The target is a HIT domain-containing protein from Acidaminococcus.

Target sequence: MYCLFCRFVNRELPCRIVYETDQVLAYQDWNQWAELHIIVFPKAHIGLKDKGTAAYQQAVDAMEAAVPEIEKSCGMAKVFQVIRCEREPHITQNLDHFHYHILGSSDPEAQPPTDL

Starting nanobody, numbered sequentially along the chain: QVQLQESGGGLVQAGGSLRLSCTTSGFTDSSGAISWFRQAPGEEREFVGAISILQGITDYADSVEGRFTISRDNAKNTFYLQMNSLKTEDTAVYYCARKRIGRPHYDRPESYDVWGQGTQVTVSS

Computed backbone of the complex, before any changes:
Amino acid sequence: MYCLFCRFVNRELPCRIVYETDQVLAYQDWNQWAELHIIVFPKAHIGLKDKGTAAYQQAVDAMEAAVPEIEKSCGMAKVFQVIRCEREPHITQNLDHFHYHILGSSDPEAQPPTDL
Amino acid sequence: QVQLQESGGGLVQAGGSLRLSCTTSGFTDSSGAISWFRQAPGEEREFVGAISILQGITDYADSVEGRFTISRDNAKNTFYLQMNSLKTEDTAVYYCARKRIGRPHYDRPESYDVWGQGTQVTVSS
Repeated sequence: MYCLFCRFVNRELPCRIVYETDQVLAYQDWNQWAELHIIVFPKAHIGLKDKGTAAYQQAVDAMEAAVPEIEKSCGMAKVFQVIRCEREPHITQNLDHFHYHILGSSDPEAQPPTDL
Repeated sequence: QVQLQESGGGLVQAGGSLRLSCTTSGFTDSSGAISWFRQAPGEEREFVGAISILQGITDYADSVEGRFTISRDNAKNTFYLQMNSLKTEDTAVYYCARKRIGRPHYDRPESYDVWGQGTQVTVSS
């Protein structure tokens, strides 16, 4: 399976982990839209086919609970946006794995980048 | 301050190979990407390929896929563009560049804020 996020979970590729539980993993994205650009995703492979299942709802609950902890763990003093995605929209790799983008800055006075 | 410098350009016959280097300095140990672009006379800068600095994940323009490979040597802070099966249409000045924050499209030159000076590659028939 060529899912980038599953490869991060399995430690097949390195990533800059900022938060991890039994259910979710969060890392600093390489294609930064902001100073802090965190991707959080469920460790279980939850894709479009899983919408409406108990597994999907468990993933949503775990991810929502993780957001404030991630903001804290990476020193995100200013949160610009949390984008909730079912697949990655802005890279040439089309990943069918549920995830959020958490965008922010360590500067509480920062303004969002104009290109968001 | 981040600085980039390309080297390794030169004259090569069609079908040959060449390896370019992009030496970096002033990088903080943060997430990011380095990309290669090229520019032929009278044309706009064209995306060649990108590499994520930490993960080593690559992407390539269709015109070079399967012929060019981007890699990284962390011990030397150097990124490489290995060019195989070179064609005369690969003749250009090759640039490496650092992706800026705030622009999602890494295949566009305006998404980059630090550029090297360029190195000339000339492919003869």

The structures and binding effects described here, however plausible, are predictions rather than measurements.

Trial 1. What are the binder substitutions D29I and S31G in CDR1, with Y106V in CDR3, likely to do to binding?

Result: Likely diminish it, so the starting design remains the parent, the best design so far. Neither version has a reliable placement on the target, so contacts cannot explain why.

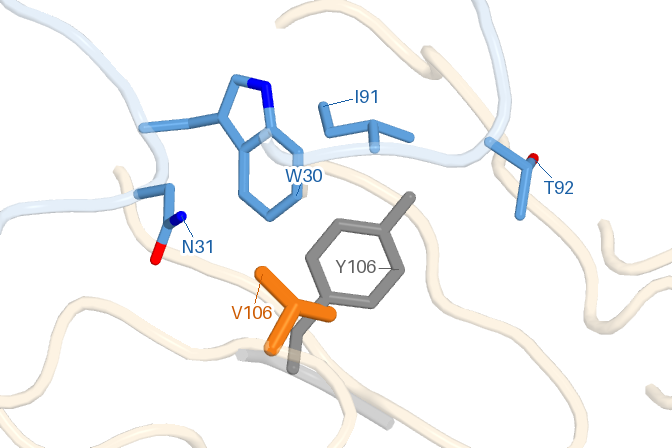
Y106V near target W30, N31 and T92, with the old side chain gray, the new one orange and target residues blue. Only one of the repeated predictions is pictured each time, with dashes for its possible hydrogen bonds; the discussion ignores those that don't recur across predictions.

Trial 2. Does combining L54V in CDR2 with R103Y and P104N in CDR3 improve or worsen binding?

Result: It worsens predicted binding. CDR3 gives up a charge and a rigid proline, but the interface remains too uncertain to interpret.

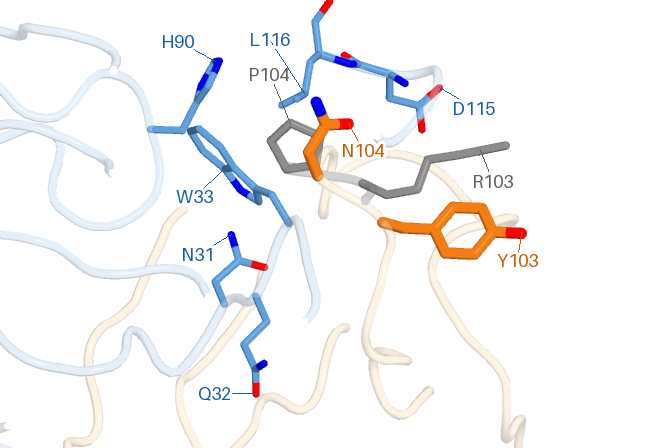
P104N and R103Y near target N31, W33 and D115.

Trial 3. Would you expect S52Y in CDR2 and I101N in CDR3 to help this binder engage the target?

Result: No, they are predicted to hinder engagement. Position 52 grows and position 101 turns polar, with no dependable contacts to account for the decline.

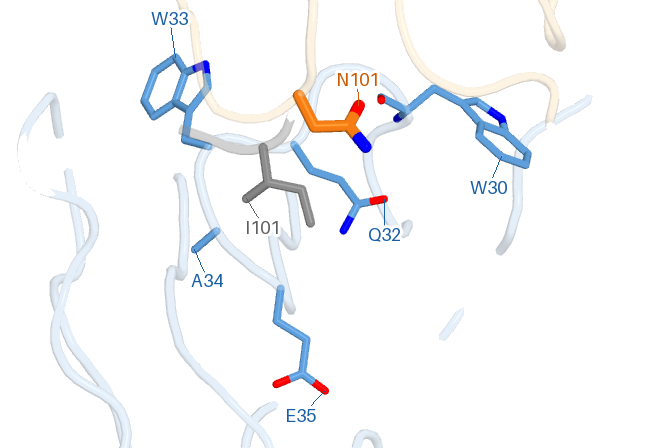
I101N near target Q32, A34 and E35.

Trial 4. What's the binding verdict on D29L, S52N and L54Y?

Result: Unfavorable, with weaker predicted binding. These CDR1 and CDR2 substitutions also leave the binder's placement unresolved.

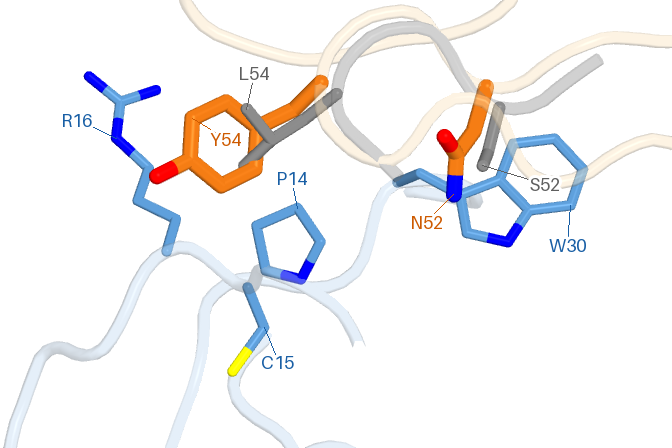
L54Y and S52N near target P14, R16 and W30.

Trial 5. How are D59W in CDR2 and I101R likely to affect binding?

Result: They are expected to diminish it. The binder gains bulk and net positive charge, but no trustworthy structure shows whether either matters.

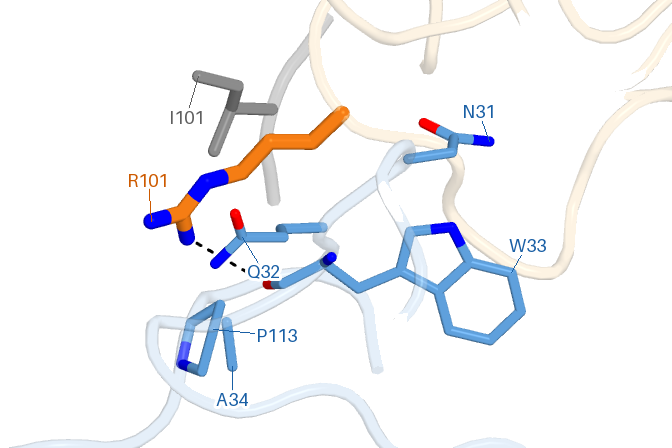
I101R near target Q32, W33 and P113, with the parent laid onto the variant's pose.

Trial 6. Can you tell whether L54E and R103S improve or worsen binding?

Result: They improve predicted binding, and this variant becomes the parent. The binder now has a credible placement. Its S103 makes a backbone hydrogen bond to target D115, while E54 grazes target P14 and R16. An acid near that arginine may be favorable, but neither substitution is tested alone.

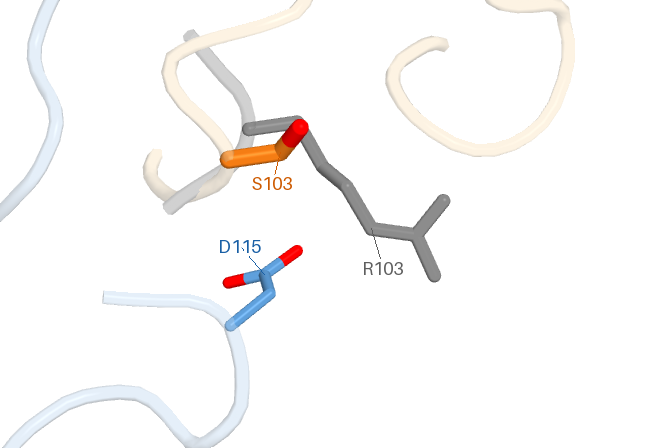
R103S beside target D115.

Trial 7. Should S31G, I57Y and G102I, one in each CDR, help engagement?

Result: No, they are predicted to hinder it greatly. In the parent, S31 brushes target R16 and Q32, I57 rests against target L4, and G102 shares a backbone-to-backbone hydrogen bond with target Q32. The variant has no settled placement. Isoleucine may crowd that close backbone approach, though the other substitutions could contribute.

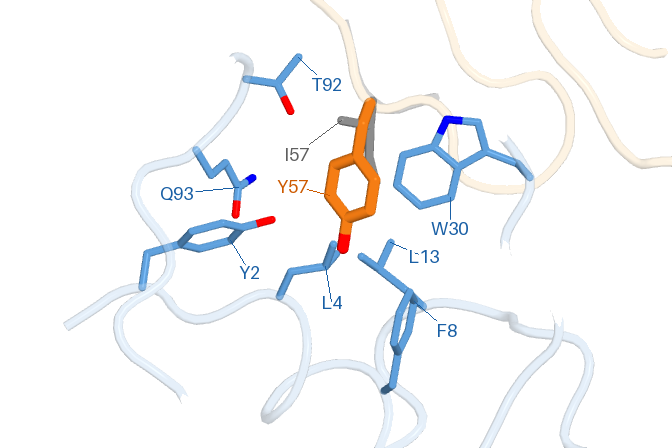
I57Y near target L4, F8 and W30, with the variant laid onto the parent's pose.

Trial 8. What's the verdict on G32L in CDR1 together with I101P?

Result: Unfavorable, with much weaker predicted binding. The parent's G32 lightly touches target W30, and its I101 lies against target Q32 and A34. The variant cannot be placed reliably. Leucine may not fit where glycine sits, or proline may distort CDR3.

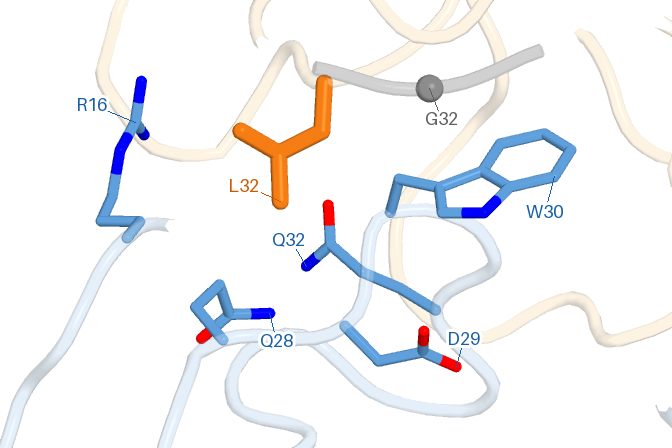
G32L near target D29, W30 and Q32.

Trial 9. What are I57V and S103A likely to do to binding?

Result: Likely diminish it, and the modelled placement becomes uncertain. Valine offers less nonpolar surface for target L4. Alanine could in principle keep a backbone bond to target D115, so the contacts do not clearly explain its part.

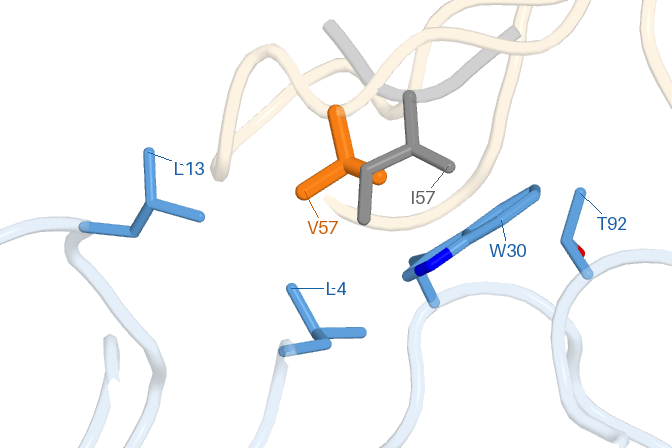
I57V near target L4, L13 and W30.

Trial 10. Do S52I and E54A improve or worsen binding?

Result: They sharply worsen predicted binding. The parent's S52 nestles against target W30 and its E54 sits near target R16, whereas the variant's position is unclear. Branched isoleucine may crowd the tryptophan, and alanine removes a possible attraction to the arginine.

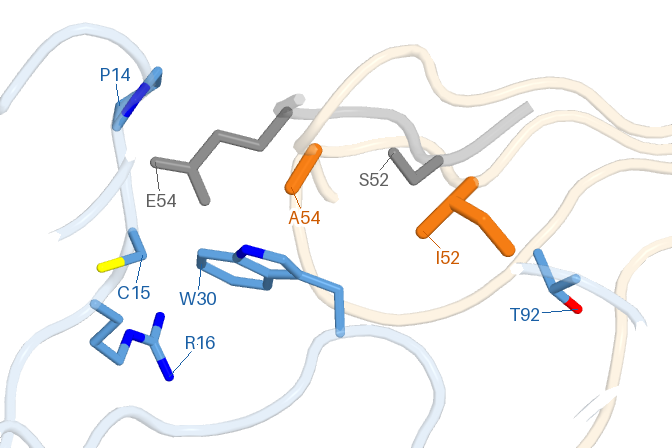
S52I and E54A near target P14, R16 and W30.

Trial 11. Would you expect S52F and I57W, with K99N in CDR3, to help engagement?

Result: No, they are expected to hinder it. The binder sits differently, with position 52 moving from target W30 to L4, and position 57 from target L4 to F8, L13, P14 and W30. Binder K99 touches and hydrogen-bonds to target N31, but the shorter N99 finds no steady partner. The broader aromatic contact apparently fails to offset the other changes.

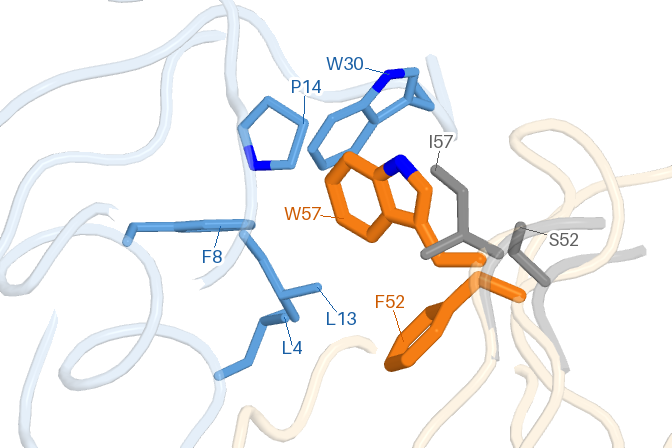
I57W and S52F near target L4, F8 and W30, with the parent laid onto the variant's pose.

Trial 12. What's the binding verdict on S31N in CDR1 and Q55F in CDR2?

Result: Favorable, with much stronger predicted binding, and both substitutions carry forward. Where serine only brushes the surface, binder N31 lies against target R16 and hydrogen-bonds to target Q32 and the D29 backbone. Position 55 leaves target F8 for P14, C15 and R16.

Elsewhere, binder Y106 gains contact with target N31, while binder I57 and D59 lose target L4 and T92, respectively. The amide's longer reach and the ring's broad nonpolar face may both help, but their shares cannot be separated.

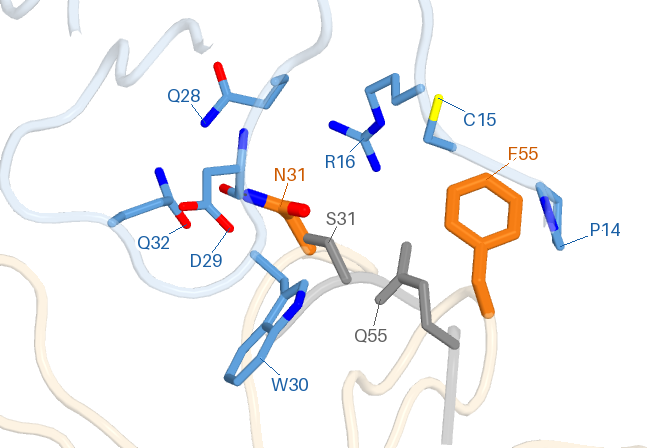
Q55F and S31N near target P14, C15, R16, D29 and Q32.

Trial 13. What are R100H and I101H in CDR3 likely to do to binding?

Result: They are predicted to diminish it greatly. The parent's R100 forms a salt bridge with target D115, and its I101 fits against target Q32, A34 and E35. The variant lacks a dependable placement. Histidine is shorter than arginine, mostly uncharged and more polar than isoleucine, so it may serve neither role.

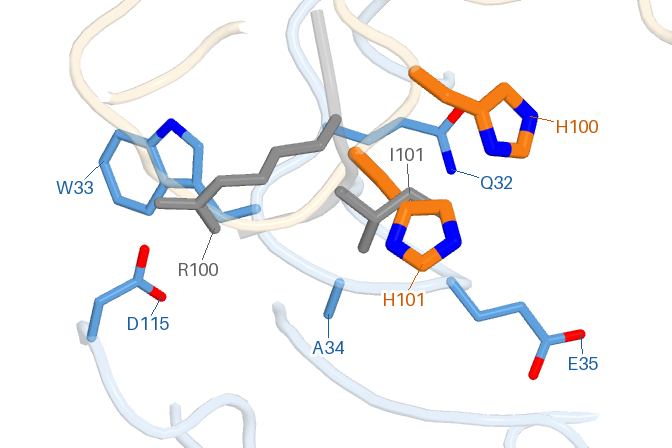
I101H and R100H near target Q32, A34, E35 and D115.

Trial 14. Can you tell whether S52F and I57M improve or worsen binding?

Result: They worsen predicted binding substantially. Binder F52 keeps target W30 and adds target N31, while position 57 shifts from target F8 to W30. In CDR1, binder S30 loses its hydrogen bond to target R16, and binder N31 loses its contacts with target R16 and D29. Bulk at position 52 may push that loop away.

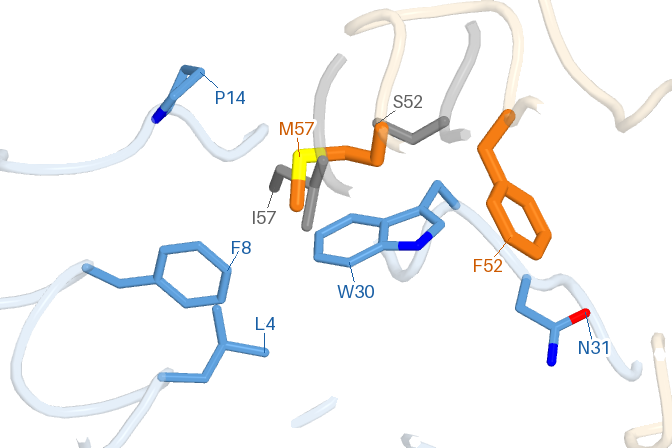
I57M and S52F near target F8, W30 and N31.

Trial 15. Would N31T and A33L in CDR1, together with I57F, help this binder engage the target?

Result: Yes, they are predicted to help, and all three join the parent. Binder T31 hydrogen-bonds to target R16 and leans on Q32, giving up asparagine's bonds to D29 and Q32. Binder L33 keeps alanine's contact with target W30 and also reaches target N31, against which binder K99 now packs.

Position 57 extends from target F8 alone to F8, L13, P14 and W30. An aromatic ring plausibly suits this nonpolar patch, although the gain belongs to the three substitutions together.

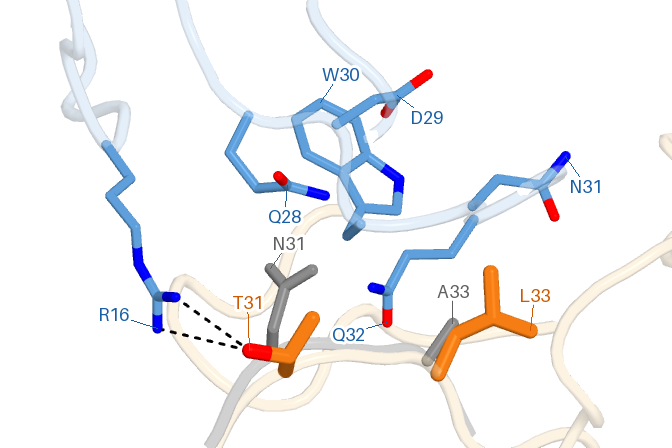
Binder N31T and A33L near target R16, W30, N31 and Q32.

Trial 16. What's the verdict on F57L and I101T?

Result: Unfavorable, with far weaker predicted binding. The binder's placement becomes unreliable. Leucine may cover less of the patch around target F8 and W30, and threonine offers less nonpolar surface to target Q32, A34 and E35.

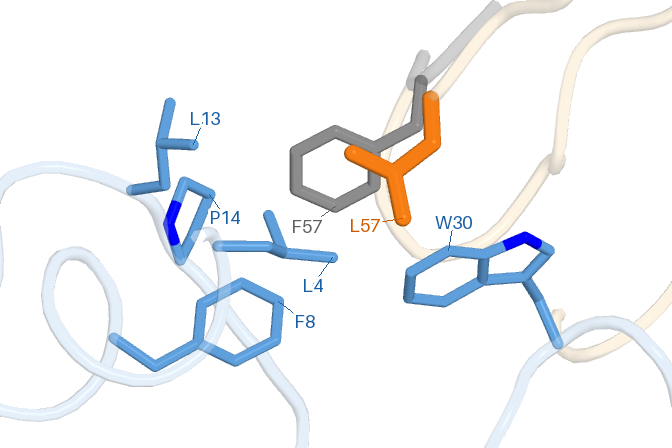
F57L near target F8, L13, P14 and W30, with the variant laid onto the parent's pose.

Trial 17. How are R100I and I101V likely to affect binding?

Result: They are expected to diminish it severely. The binder adopts another arrangement, in which neither position keeps a steady contact. Isoleucine cannot form the salt bridge to target D115, and valine may be too short to reproduce the packing at target Q32, A34 and E35.

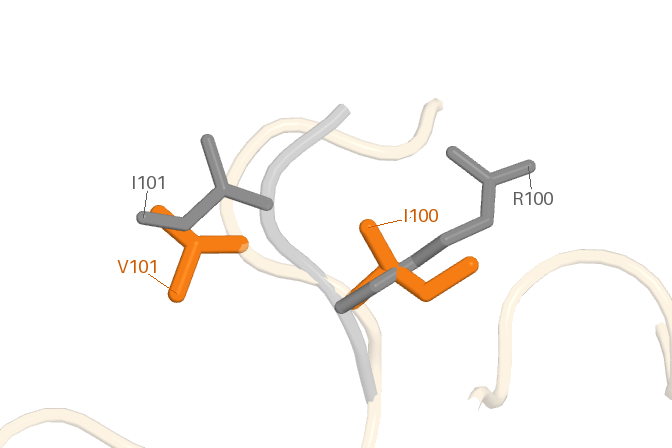
I101V and R100I, with the parent laid onto the variant's pose.

The best design in the series comes from trial 15 and carries S31T, A33L, L54E, Q55F, I57F and R103S relative to the start. Its predicted binding is far better, and its interface is modelled with confidence.

Final sequence: QVQLQESGGGLVQAGGSLRLSCTTSGFTDSTGLISWFRQAPGEEREFVGAISIEFGFTDYADSVEGRFTISRDNAKNTFYLQMNSLKTEDTAVYYCARKRIGSPHYDRPESYDVWGQGTQVTVSS

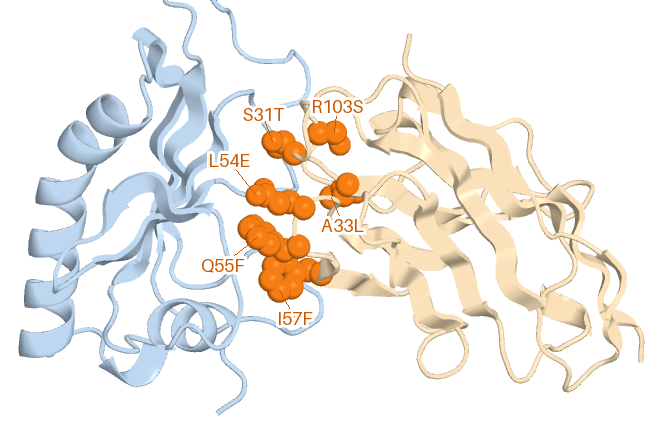
The final complex, with the target pale blue, the binder pale orange and side chains that differ from the start as orange spheres.

Against this target, the predictions favor phenylalanines at binder positions 55 and 57, the first covering target P14, C15 and R16, and the second F8, L13, P14 and W30. Target R16 takes polar partners, a salt bridge from binder E54 and a hydrogen bond from T31. Beside target W30, they favor a small serine at binder position 52 and accommodate leucine at 33.

In CDR3, they favor long basic side chains at 99 and 100 for target N31 and D115, respectively, and isoleucine at 101 for target Q32, A34 and E35. Binder G102, S103 and P104 supply backbone hydrogen bonds to target Q32, D115 and N31, with the proline also resting on W33.

The predictions argue against enlarging binder G32, S52 or G102, or replacing K99, R100 or I101. Each of these cautions comes from combined substitutions, so the cost of any single change remains an inference.